# Nanobody design against a bacterial RNA-binding S4 domain-containing protein

Target sequence: MQFKLDGEEFITLQSLLKVAGLSDTGGGAKVAITGGEVKVDGEVELRRGKKIRAGQKVSFAGEEIEVLA

Starting nanobody, numbered sequentially along the chain: QVQLQESGGGLVQAGGSLRLSCTASGRTDSTDVMGWFRQAPGKEREFVATVLTFDGDTDYADSVKGRFTISRDNAKNTVYLQMNSLKPEDTAVYYCAAGLDYGGRKPSRFQYWGQGTQVTVSS

The predicted pose of the binder on its target:
Amino acid sequence: MQFKLDGEEFITLQSLLKVAGLSDTGGGAKVAITGGEVKVDGEVELRRGKKIRAGQKVSFAGEEIEVLA
Amino acid sequence: QVQLQESGGGLVQAGGSLRLSCTASGRTDSTDVMGWFRQAPGKEREFVATVLTFDGDTDYADSVKGRFTISRDNAKNTVYLQMNSLKPEDTAVYYCAAGLDYGGRKPSRFQYWGQGTQVTVSS
Repeated sequence: MQFKLDGEEFITLQSLLKVAGLSDTGGGAKVAITGGEVKVDGEVELRRGKKIRAGQKVSFAGEEIEVLA
Repeated sequence: QVQLQESGGGLVQAGGSLRLSCTASGRTDSTDVMGWFRQAPGKEREFVATVLTFDGDTDYADSVKGRFTISRDNAKNTVYLQMNSLKPEDTAVYYCAAGLDYGGRKPSRFQYWGQGTQVTVSS
């Protein structure tokens, strides 16, 4: 799936999971990220506030989000 | 549904200080970011500072960095803006804002707004 920044520089990792609907279960984004289940560009990311920019890919639970400008 | 209430604005001489407060109520657990914007007459509303609701990371506009400090009291759902070394160009209506997500600094990225509080810095 894809997410467009629409002229903004970034979206935080927690916000991205929420907006993409991959974590609608209350606190799920927090648990997934802090539990080491989320990768950014193939590397585990533990920071909920990690800024995700155009060209990056986020993976969780068998899904991948490509972030576009 | 998040309601924001600002306080702490006023008149101050250049070089002085003010502290703004913004208290959030309602579904505050749904927001990722709170912060401050300002608007001087004839200008667009501009970004001042933000704080992430879940880890406290902050962002500042270059024009206020080193003079303004944003902080948050989680127990009171309150965000503060400590404004030091104030200049006449800081004169504006200051608006508290909150966002469901934090994907940029433009006003259009923020869903909830206070009514604004006037800050006037005299020379």

All structures, and every gain, loss or tie, are computed predictions rather than measurements.

## L52H

The first template was the starting nanobody, which had no reliable docking position, so no contacts could be assigned to its CDR2 residue L52. Histidine there was level with the template by the score. It made no consistent contact with the target, and the replacement was not kept.

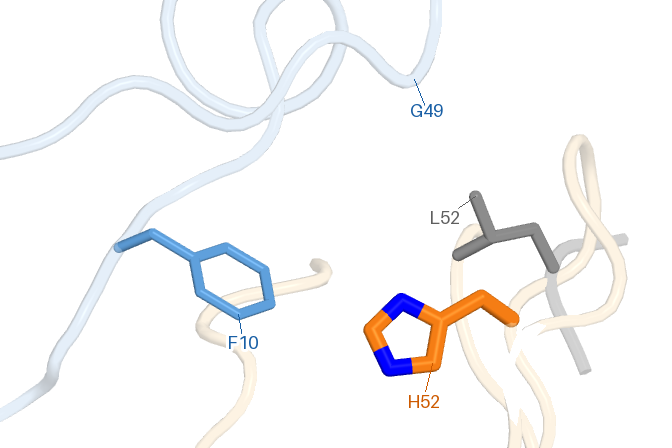
L52H near target F10 and G49, with the old side chain in gray, the new one in orange and target residues in blue. Only one of the repeated predictions is pictured each time, with dashes for its possible hydrogen bonds; the text follows the consensus of the predictions, so the two can differ.

## F54L

This replacement exchanged the ring of F54, another CDR2 residue without established partners, for a smaller aliphatic group. The variant was inferior by the score. Its placement remained uncertain, so no contact explained the decline.

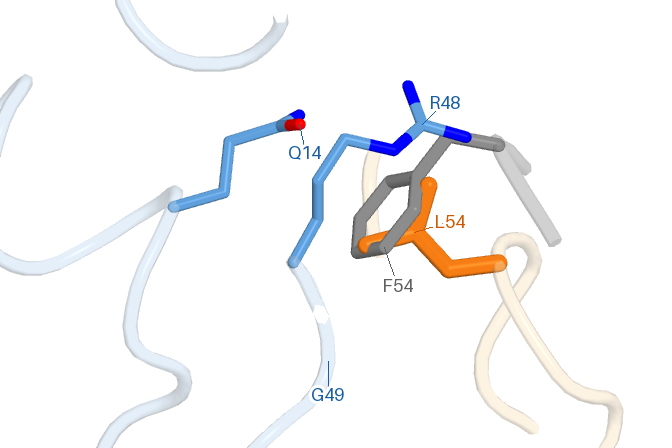
F54L with target Q14, R48 and G49.

## D55L

Next in CDR2, the acidic D55, also without known contacts, became a hydrophobic leucine. The score put this variant below the template. It still lacked a dependable pose, leaving the cause open.

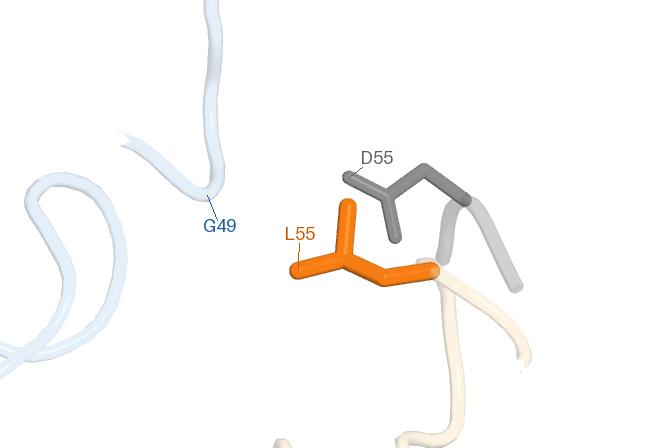
D55L beside target G49.

## F54W

The ring at binder position 54, whose partners were still undefined, was enlarged to an indole. The score was essentially unchanged. The extra aromatic surface did not settle the docking, and phenylalanine stayed.

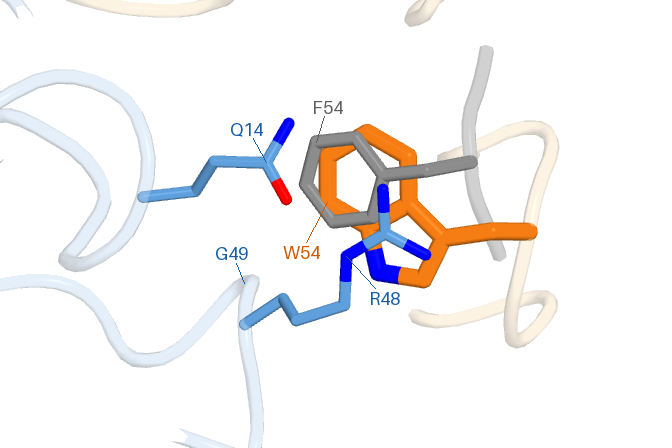
F54W with target Q14, R48 and G49.

## L52F

Binder L52, still without assigned contacts, was given an aromatic ring. This variant was comparable to the template by the score. No trustworthy pose emerged, and leucine was retained.

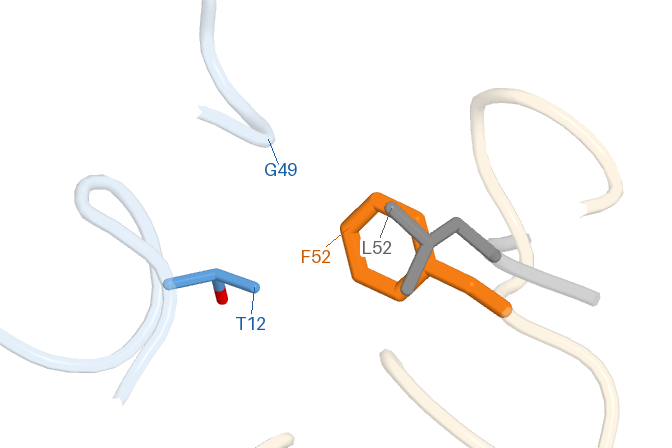
L52F near target T12 and G49.

## D101N

In CDR3, the carboxylate of D101, which had no identifiable partners in the undocked template, became a neutral amide of similar size. The variant was far superior by the score and became the template.

The complex now had a well-defined pose. N101 rested against S15 and V19 on a target helix and hydrogen-bonded to K18 of the same helix. An amide probably suited this spot because it could engage the lysine without the cost of burying a charge beside the hydrophobic valine.

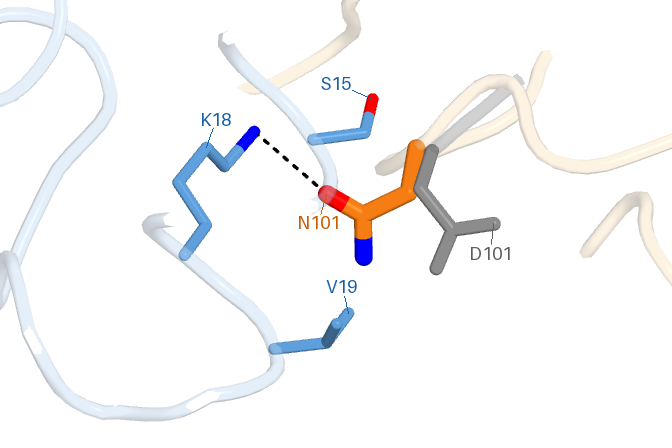
D101N with target S15, K18 and V19.

## R109F

CDR3 residue R109 lay against target E8, formed a salt bridge with it and hydrogen-bonded to the backbone of target L5. Phenylalanine in its place proved inferior by the score.

F109 had no lasting contact with the target. Backbone hydrogen bonds from binder G104 to target F10 and from binder K106 to target E8 also disappeared, although binder R105 no longer sat near the like charge of target K51. The arginine seemed to anchor CDR3 to this acidic loop through charge and hydrogen bonding, neither of which a phenyl ring could supply.

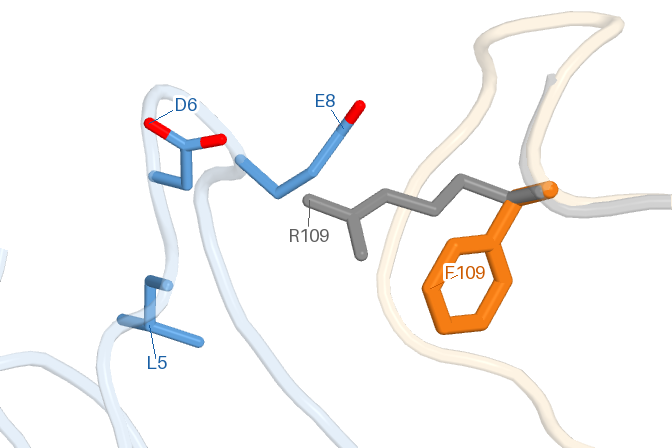
R109F with target L5, D6 and E8.

## G104D

G104 in CDR3 shared a main-chain hydrogen bond with target F10. With aspartate there, the variant was far inferior by the score, and the pose became unreliable. Glycine may have allowed a close approach or a backbone conformation that a residue with a side chain could not.

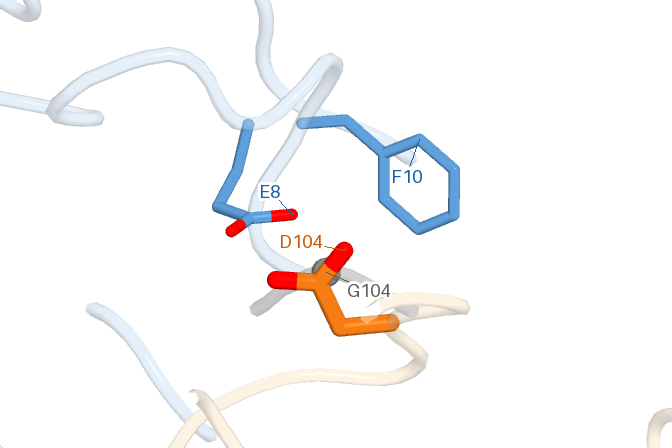
G104D with target E8 and F10.

## Y102F

CDR3 residue Y102 lay against target F10 and T12, while its backbone hydrogen-bonded to the T12 backbone and to target S15. This replacement removed only its hydroxyl. By the score, the result was greatly inferior to the template. The docking was no longer dependable, which the contacts did not explain, since the tyrosine's hydrogen bonds to the target came from its main chain.

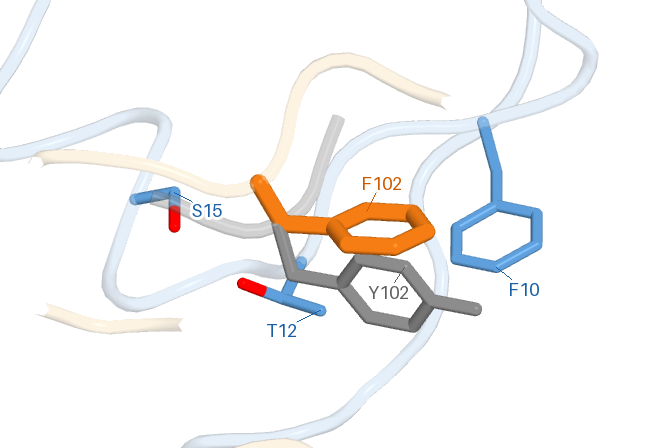
Y102F with target F10, T12 and S15.

## Y102H

Histidine offered a smaller, polar ring in place of the tyrosine lying on target F10 and T12. The score again fell steeply. No reliable pose remained, suggesting that a ring with hydrogen-bonding ability was not enough to stand in for tyrosine.

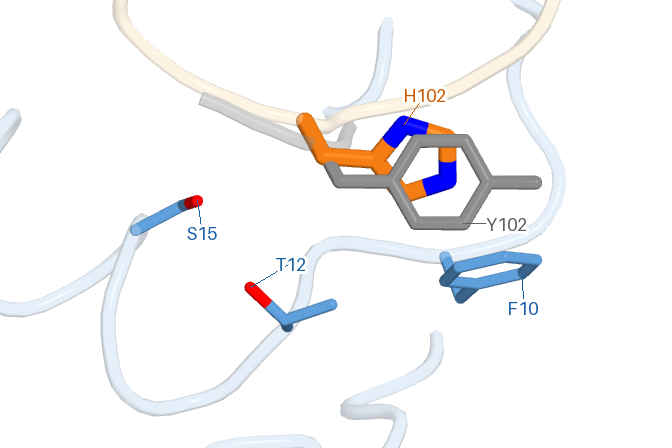
Y102H with target F10, T12 and S15.

## N101S

Binder N101, which touched target S15 and V19 and hydrogen-bonded to target K18, was shortened to serine. The template was superior by the score and stayed in place. S101 kept only the S15 contact. Being neutral and polar was apparently insufficient without the reach of asparagine.

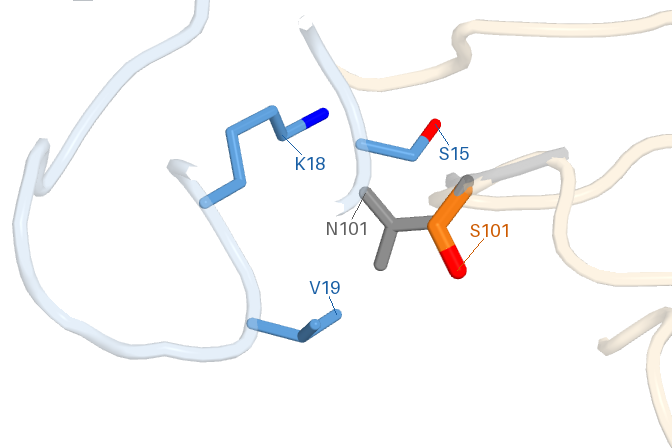
N101S with target S15, K18 and V19.

## G104N

Asparagine replaced the glycine whose backbone paired with target F10. This variant came out markedly inferior by the score. It lost the defined pose just as the aspartate variant had, so negative charge alone was unlikely to be the problem at this position.

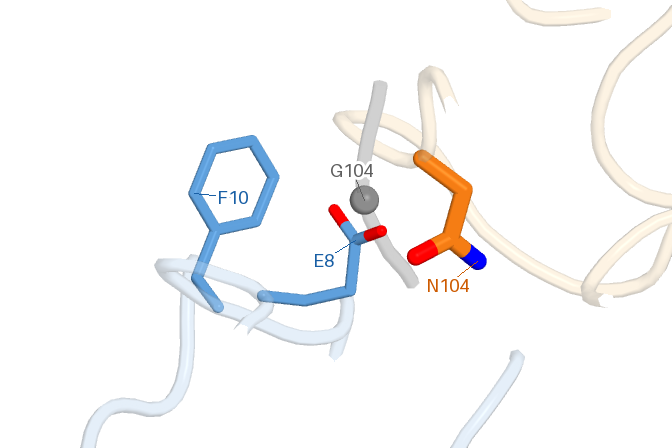
G104N with target E8 and F10.

## S30A

S30 in CDR1 only grazed target K18, and alanine removed its hydroxyl. The variant was inferior by a wide margin on the score.

A30 had no persistent target contact, and the nanobody shifted. Binder D29 now touched target G26, and binder L100 lay against target K18 but lost its backbone hydrogen bond to it. The salt bridge from binder D59 to target K51 and the contact of binder N101 with target S15 were also lost. The serine may have helped shape CDR1, since its own slight contact hardly accounted for such widespread changes.

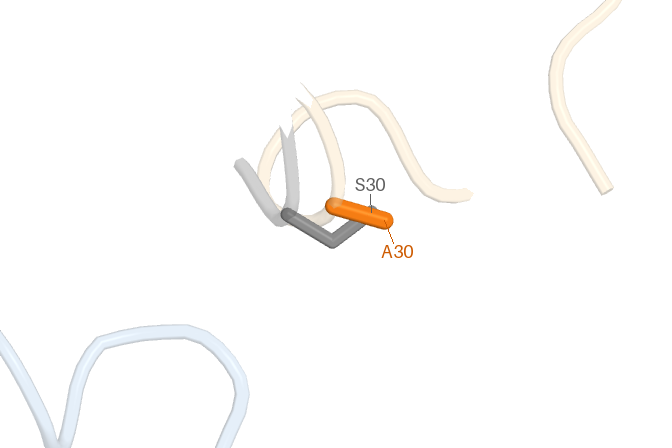
S30A, with the old binder laid onto the new pose and no target residue close enough to be drawn.

## D32L

CDR1 residue D32 hydrogen-bonded to target Q14 and S15 and formed a salt bridge with target K18. Leucine, roughly similar in shape but nonpolar, was far inferior by the score. The nanobody no longer docked convincingly, probably because this polar face of the helix had lost its charged, hydrogen-bond-accepting partner.

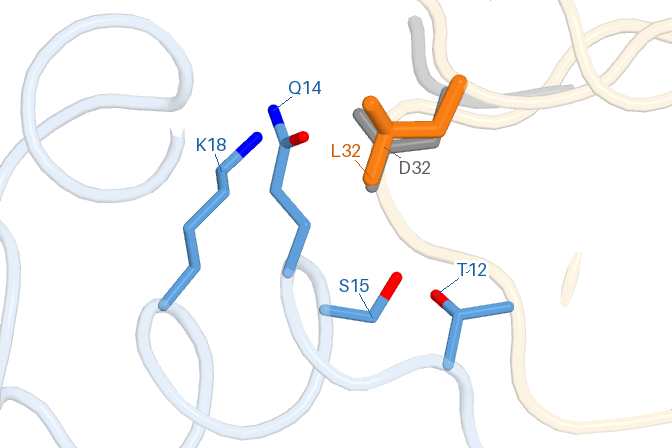
D32L with target T12, Q14, S15 and K18.

## Y102W

Binder Y102, with its ring against target F10 and T12, was enlarged to tryptophan. The score showed a heavily inferior variant, and the pose was again uncertain. With three other aromatics unable to substitute, the position seemed to need tyrosine's particular shape and hydroxyl, though the contacts did not reveal why.

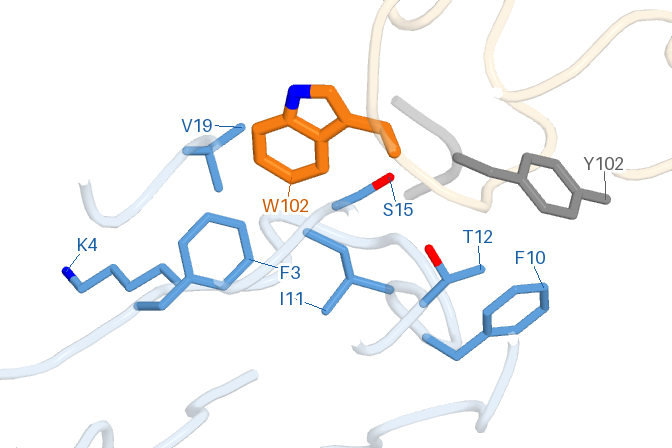
Y102W with nearby target residues including F10, T12 and S15.

## G103W

G103 in CDR3 merely brushed target E8, F10 and I11, and tryptophan added a large side chain there. By the score, this variant was greatly superior, and it became the new template.

W103 nestled against target F3, L5, E8, I11 and V19 and hydrogen-bonded to the L5 backbone. The indole probably filled a largely hydrophobic site that glycine had left empty, with its NH serving as a donor. Nearby, binder R109 gave up its own hydrogen bond to the L5 backbone and gained a salt bridge with target D6, while binder K106 lost its backbone hydrogen bond to target E8.

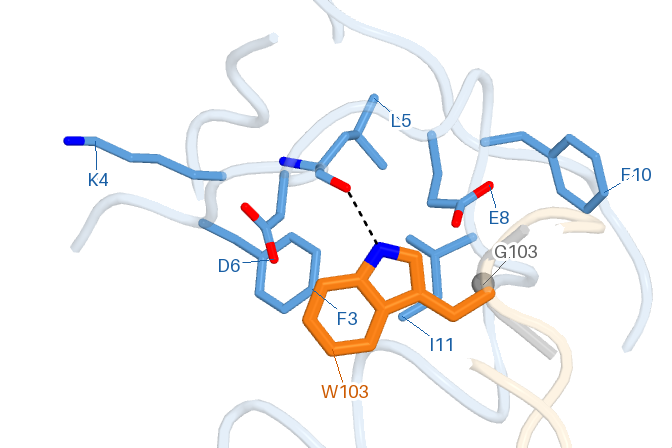
G103W with target residues including F3, L5, E8 and I11.

## D32E

On the template carrying N101 and W103, glutamate lengthened the acid that engaged target Q14, S15 and K18. The two designs were about equal by the score. E32 preserved the hydrogen bonds and salt bridge and also leaned on Q14 and K18. The carboxylate appeared to matter more than its reach, and aspartate was retained.

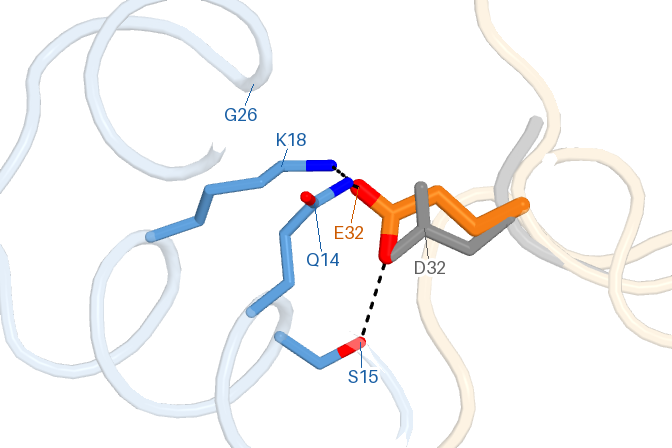
D32E with target Q14, S15, K18 and G26.

## G104A

Alanine added just a methyl group to binder G104, the main-chain partner of target F10. The variant was far inferior by the score and was discarded.

A104 touched target E8, but the F10 hydrogen bond was gone. Binder R105 lost its backbone hydrogen bond to E8, and binder R109 lost both its salt bridge with target D6 and its hydrogen bond to that residue's backbone. Even the smallest side chain seemed to disturb the fit of CDR3 along the target loop.

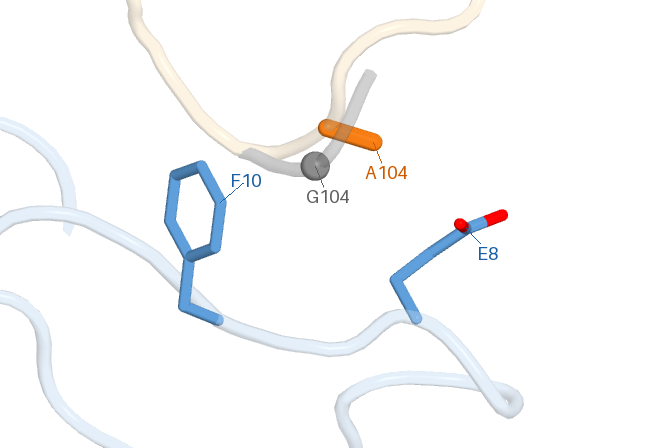
G104A with target E8 and F10.

## The final design

The best design carried D101N+G103W. It was far superior to the starting nanobody by the score and had a confidently predicted interface.

Final sequence: QVQLQESGGGLVQAGGSLRLSCTASGRTDSTDVMGWFRQAPGKEREFVATVLTFDGDTDYADSVKGRFTISRDNAKNTVYLQMNSLKPEDTAVYYCAAGLNYWGRKPSRFQYWGQGTQVTVSS

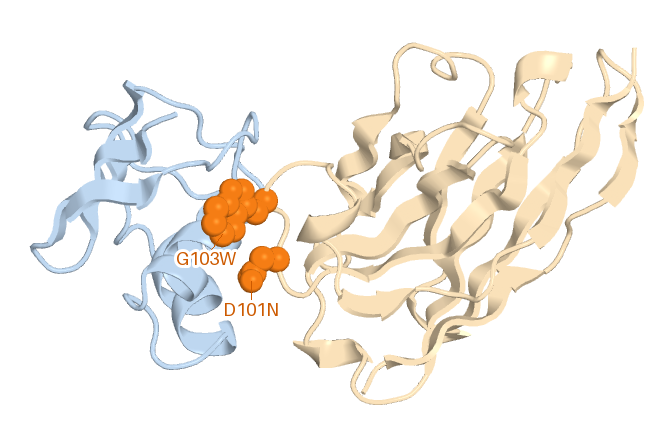
The final complex, with the target in pale blue, the binder in pale orange and the side chains that differ from the start as orange spheres.

## What this target wants from a binder

The predictions favored an interface carried mainly by CDR3. Tryptophan at binder position 103 filled the site lined by target F3, L5, I11 and V19, and asparagine at 101 outperformed both aspartate and serine against target S15, K18 and V19. Tyrosine at 102 and glycine at 104 paired their backbones with target T12 and F10, and neither tolerated any replacement tried.

Complementary charges flanked this core: arginine at binder position 109 for target D6 and E8, and either acid at 32 for target Q14, S15 and K18. In CDR2, D59 paired with target K51 and F54 rested on target R48 and G49, but D59 was never varied and that loop was probed only before a reliable pose existed.

The predictions argued against hydrophobic replacements for the charged residues at 32 and 109, other aromatics at 102 and any side chain at 104. They also favored keeping serine at 30, despite how little it touched the target.